Designing a nanobody against a zebrafish galactoside-specific lectin

The binder covers a surface made mostly of β-strands, with a short helix at one edge, on D-galactoside-specific lectin isoform X1 from Danio rerio. All structures and outcomes here are computed, and no experiment backs these judgments of interface quality.

Target sequence: MLLNFGLLISYVPDDYNLMFAKTVVICEGHLGVVKCGPMSGIVIFDANYGRTDNTTCLRRPHRRHLNTNCTSPNTLDIVTKSCAGRHCILAASNDVFSDPCIGTRKYLKVVFGCAGYDR

Starting nanobody: QVQLVESGGGLVQAGGSLRLACIASGRTSSIDIMAWFRQAPGKEREFVAAIDWSGGKTYYGESVKGRFTISRDNAKNTVYLQMNRLKPEDTAVYFCAAFSATGDTVSQDGLLEFWGQGTQVTVSS

Numbering runs sequentially along each chain, without an antibody scheme. In the starting model, the nanobody's binding loops (CDRs) and framework share the target's hydrophobic L31, V33 and I89, with the target's H87, K35 and D95 offering polar contacts. Each candidate mutates the current lead, initially the starting nanobody, and is compared with it.

1. Problem: I51 in CDR2 grazes target I89, and F99 in CDR3 rests on target L31. What do I51T and F99W do together? Solution: The calculation strongly disfavors them and finds no reliable pose. Tryptophan may crowd L31, or threonine may weaken the support for CDR2; the pairing leaves the cause open.

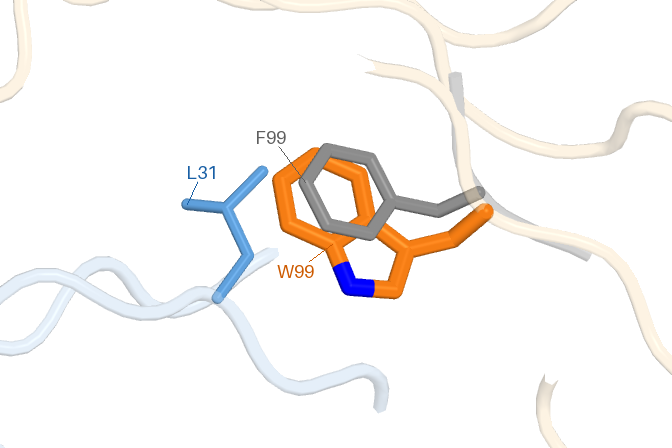
F99W near target L31, overlaid on the earlier pose, with the old side chain gray, the new one orange and target residues blue. Here and below, any dashes link polar atoms that lie close in one sampled model; a bond that most other predictions lack is treated as absent in the text.

2. Problem: V106 in CDR3 forms a backbone hydrogen bond with target V33. How does V106Y fare? Solution: It is disfavored, and its placement becomes uncertain. Tyrosine keeps the same backbone groups, but its ring probably needs more room than this close approach allows.

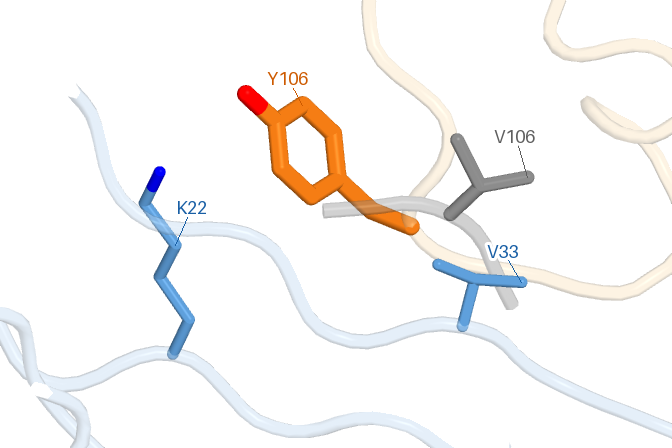
V106Y near target K22 and V33, overlaid on the earlier pose.

3. Problem: In CDR3, L111 lies against target G32 and E113 brushes target H30. What follows from L111N with E113T? Solution: This candidate is heavily disfavored, with no dependable binding mode. Glycine leaves a flat patch that leucine may cover better than polar asparagine, though losing the glutamate could also matter.

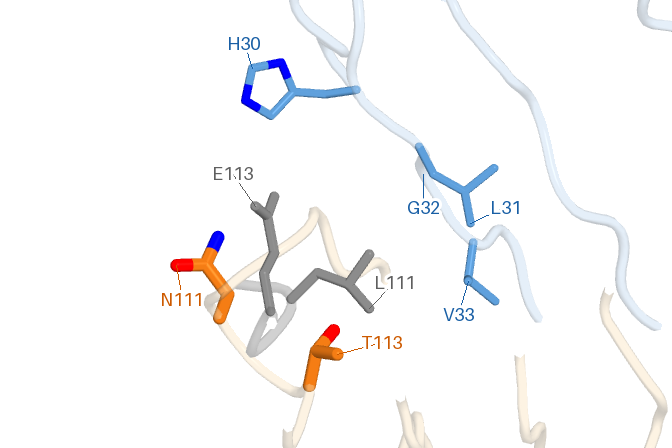
L111N and E113T beside target H30, L31, G32 and V33.

4. Problem: I33 in CDR1 contacts target V33 and I89, while S107 in CDR3 meets target V24. What happens with I33W and S107F? Solution: The calculation strongly disfavors the pair and cannot settle on a complex. Both add large rings where contact already exists, so either may cause crowding.

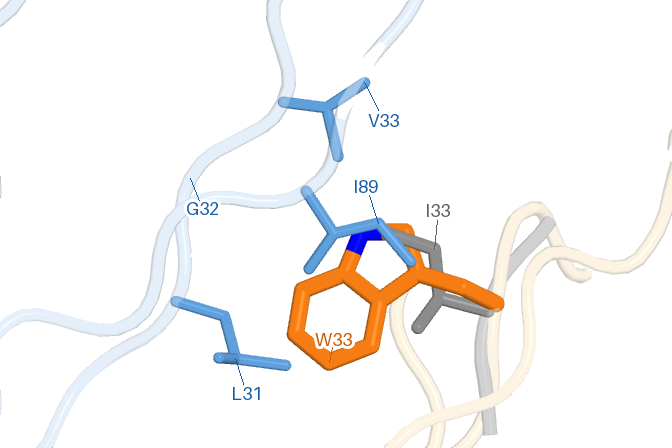
I33W near target L31, G32, V33 and I89, overlaid on the earlier pose.

5. Problem: F99 rests on target L31, and nearby A101 just reaches target K35. How do F99D and A101L compare? Solution: They are disfavored, leaving the pose unresolved. Placing a charge against leucine is a plausible cost, although the effect of A101L cannot be separated.

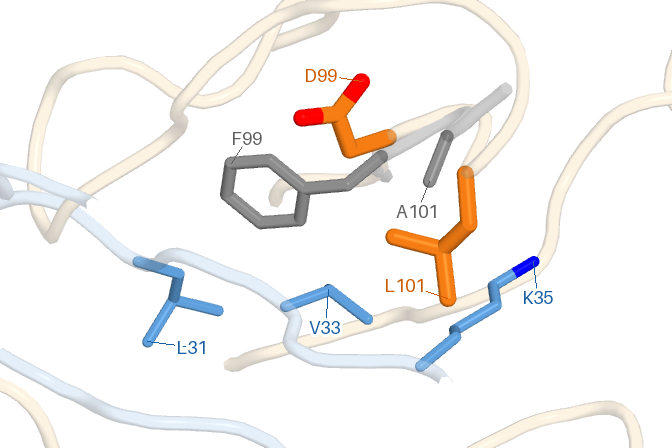
F99D and A101L near target L31, V33 and K35, overlaid on the earlier pose.

6. Problem: Y59 in CDR2 lies across target C88 and I89 and hydrogen-bonds to the I89 backbone. What does Y59G change? Solution: The mutation is disfavored, and no trustworthy pose emerges. Glycine removes the ring and hydroxyl and loosens the backbone, suggesting that the tyrosine helps anchor this edge.

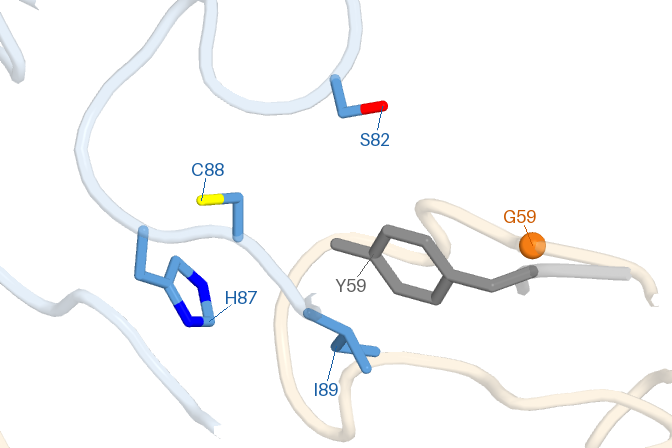
Y59G beside target S82, H87, C88 and I89.

7. Problem: D52 in CDR2 touches and hydrogen-bonds to target H87, while A101 skims target K35. What comes of D52E with A101I? Solution: The calculation strongly favors this candidate, which becomes the current lead. E52 keeps the H87 bond and reaches target I89, and I101 meets target V33. Framework residues F37, E44 and R45 gain contacts at target E28 and G29, while the nanobody's D32 loses its salt bridge to K35, and its A50 and K57 also lose contacts. Longer reach and added hydrophobic cover may let the domain seat better, but neither mutation can claim sole credit.

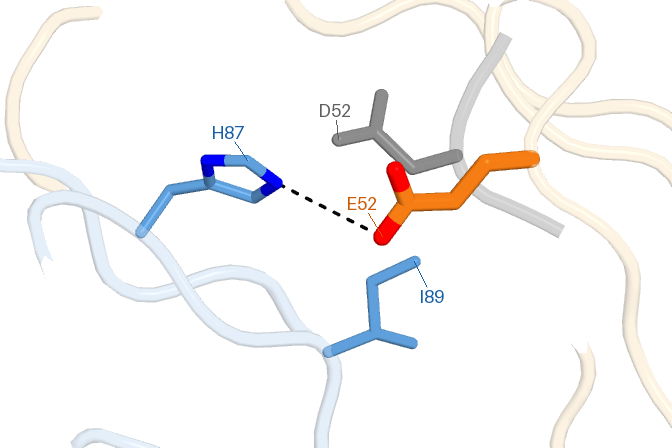
D52E beside target H87 and I89.

8. Problem: Q108 in CDR3 touches target H30 and hydrogen-bonds to the backbone of target C27. Does Q108N make a difference? Solution: The calculation is essentially indifferent, so the current lead stays. N108 only brushes target V24 and V25, while the nanobody's L111 gains contact with target L31. The glutamine's contacts appear dispensable or readily offset.

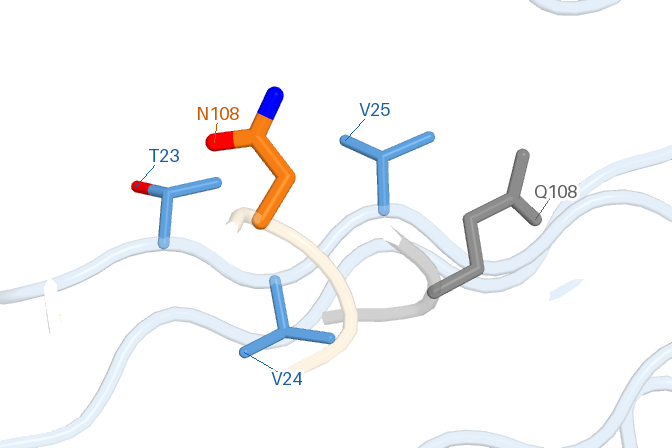
Q108N near target T23, V24 and V25, with the old binder overlaid on the new pose.

9. Problem: E52 engages target H87 and I89, and F99 covers target L31. What is the effect of E52D with F99D? Solution: The pair is strongly disfavored and cannot be placed reliably. Aspartate at 52 is compatible with a pose in the starting design, whereas both candidates carrying F99D lack a clear one. That casts suspicion on the charge beside L31, although shortening E52 may contribute.

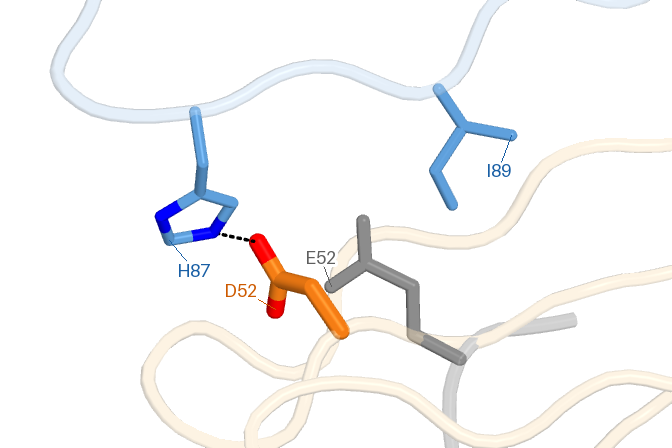
E52D beside target H87 and I89.

10. Problem: The nanobody's I33 now contacts target L31 and I89, and I101 contacts target V33. How do I33F and I101V fare? Solution: They are heavily disfavored, with no convincing complex. A ring at 33 may fit poorly, as with tryptophan earlier, and valine shortens the reach of 101. Neither effect is isolated.

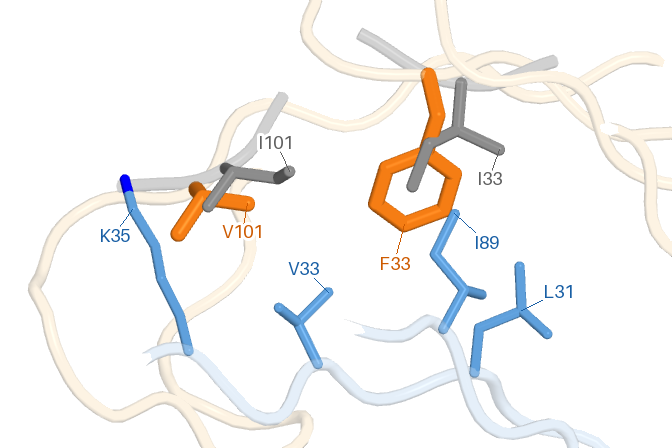
I33F and I101V among target L31, V33, K35 and I89.

11. Problem: F99 still sits against target L31. What does F99Y, which adds a hydroxyl, do? Solution: It is favored by the calculation and joins the current lead. Y99 retains the L31 contact, consistent with a six-membered ring suiting this spot. No new hydrogen bond to the target appears, so the contacts do not explain the gain.

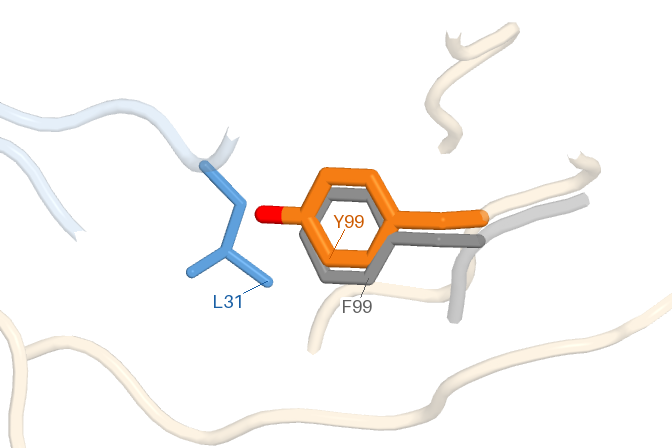
F99Y beside target L31.

12. Problem: D104 in CDR3 now lies at the fringe of target K35 and C36. Does D104E alter the picture? Solution: It is neither favored nor disfavored to any real degree, and is not kept. E104 only skims K35, so the extra length apparently buys no salt bridge. Elsewhere, the nanobody's Q108 gains contacts with target C27 and H30, while its F37 leaves target L31.

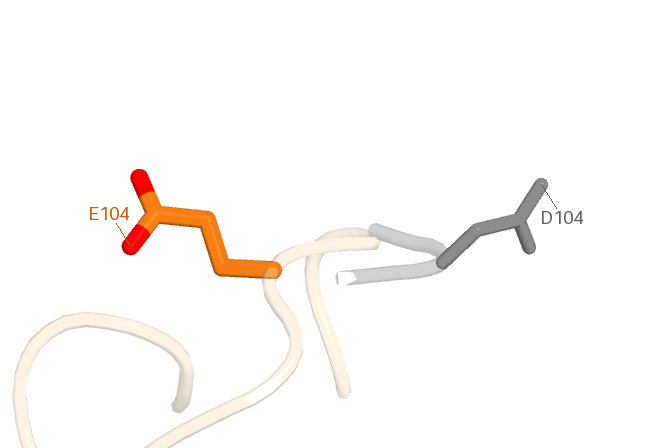
D104E, with the old binder overlaid on the new pose and no target residue close enough to draw.

13. Problem: In the current lead, V106 contacts target V24 and V33, and Q108 lightly touches target T23, V24 and V25. What do V106T and Q108N yield? Solution: The calculation favors them, and both are carried forward. T106 lies against target K22 and F112, while N108 has no persistent partner. The nanobody's T105 now touches target V33 and hydrogen-bonds to its backbone, and its I33 regains target L31. Since Q108N alone is neutral in an earlier lead, the likelier driver is threonine, valine-sized but polar, allowing CDR3 to shift along the strand.

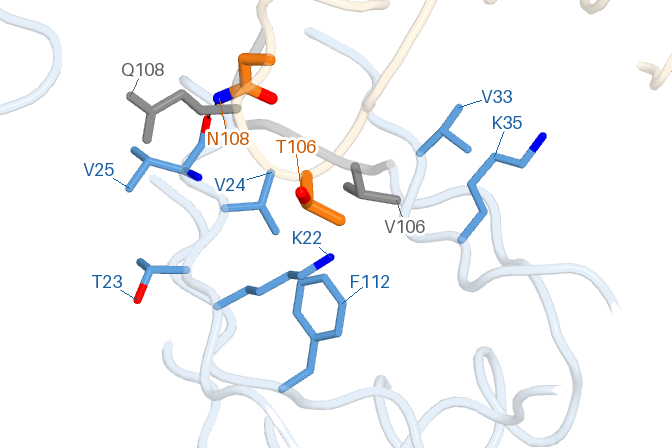
V106T and Q108N near target K22, T23, V24, V25, V33, K35 and F112.

14. Problem: I101 rests on target V33. What happens with I101W? Solution: This mutation is disfavored. W101 still contacts V33, but the nanobody's T105 loses its hold on that residue and its I33 leaves target L31. N108 instead touches target V24 and bonds to the V33 backbone. The bulky ring seems to displace neighbors whose contacts are worth more.

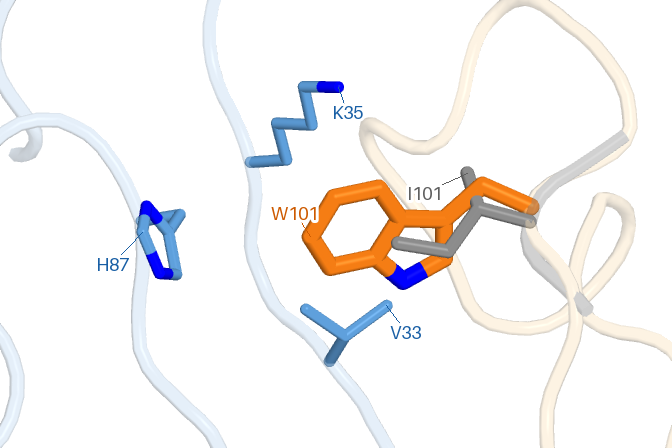
I101W near target V33, K35 and H87.

15. Problem: A50 in CDR2 makes only glancing contact with target L31. How does A50L compare? Solution: The calculation disfavors it. L50 reaches target L31 and I89, and the nanobody's E44 and F47 gain contacts with target R105 and L31, respectively. However, its I33 loses L31 and its Y59 loses I89. Leucine probably competes for surface that is already well covered.

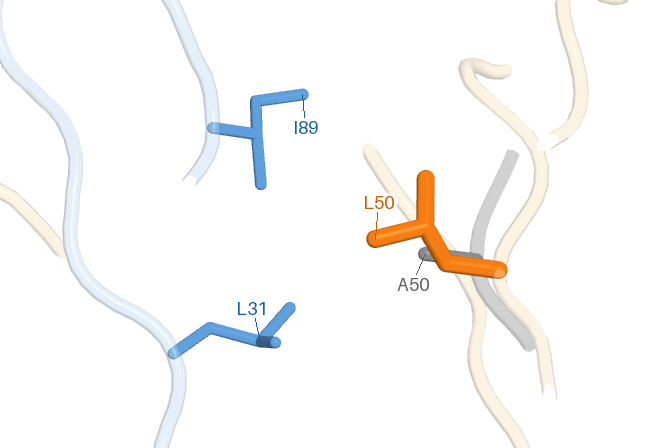
A50L beside target L31 and I89.

16. Problem: A35 in CDR1 grazes target L31, and E113 now touches and hydrogen-bonds to target H30. What results from A35P with E113Q? Solution: The combination is strongly disfavored, and its pose is undetermined. Proline may disrupt the nanobody's own strand, while glutamine removes a charge that may suit the histidine. Either could be responsible.

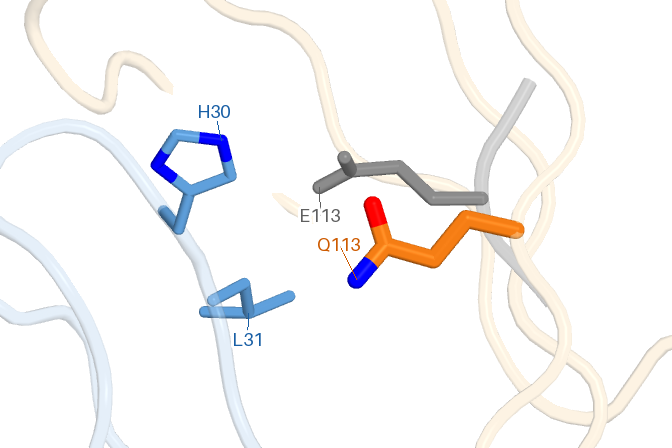
E113Q beside target H30 and L31.

17. Problem: A35 sits just within reach of target L31, and T106 contacts target K22 and F112. What do A35W and T106F do? Solution: The calculation heavily disfavors them and offers no credible pose. Phenylalanine at 106 echoes the earlier tyrosine, suggesting limited room, but tryptophan at 35 could be equally disruptive.

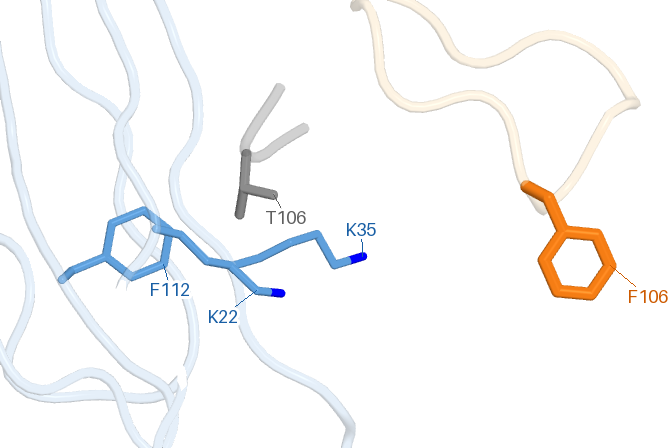
T106F near target K22, K35 and F112, overlaid on the earlier pose.

The best design overall is candidate 13, carrying D52E, F99Y, A101I, V106T and Q108N. The calculation strongly favors it over the start and models its interface with confidence.

Final nanobody: QVQLVESGGGLVQAGGSLRLACIASGRTSSIDIMAWFRQAPGKEREFVAAIEWSGGKTYYGESVKGRFTISRDNAKNTVYLQMNRLKPEDTAVYFCAAYSITGDTTSNDGLLEFWGQGTQVTVSS

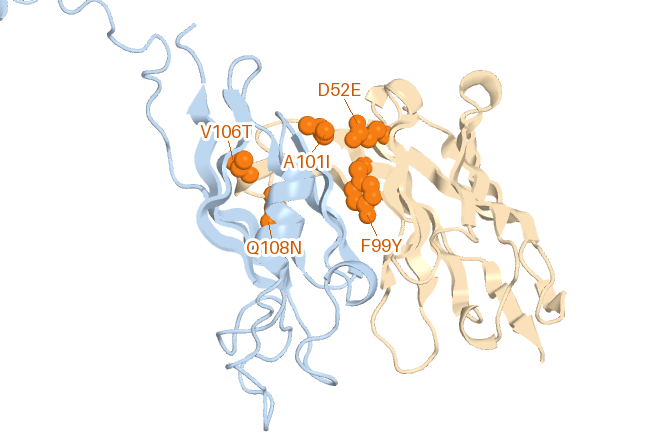
The whole final complex, with the target pale blue, the binder pale orange and side chains that differ from the start as orange spheres.

What does this target want? The predictions favor closely fitted cover of its L31, V33 and I89: a tyrosine ring at nanobody position 99, another at 59, and aliphatic side chains such as I33, I101 and L111. They favor a compact threonine at 106, with T105 bonding to the target's V33 backbone. In the best model, E52 and E113 hydrogen-bond to the target's H87 and H30, though neither contribution is isolated. The framework also takes part, with R45 at target G29 and H30, and E62 and S63 at target D95.

Positions 104 and 108 tolerate the conservative changes tried. The predictions argue against large rings at 101 and 106, leucine at 50 and glycine at 59. With less certainty, because the mutations come in pairs, they also discourage charge or tryptophan at 99, rings at 33, and proline or tryptophan at 35. On this surface, added bulk appears useful only when it leaves the neighbors a good fit.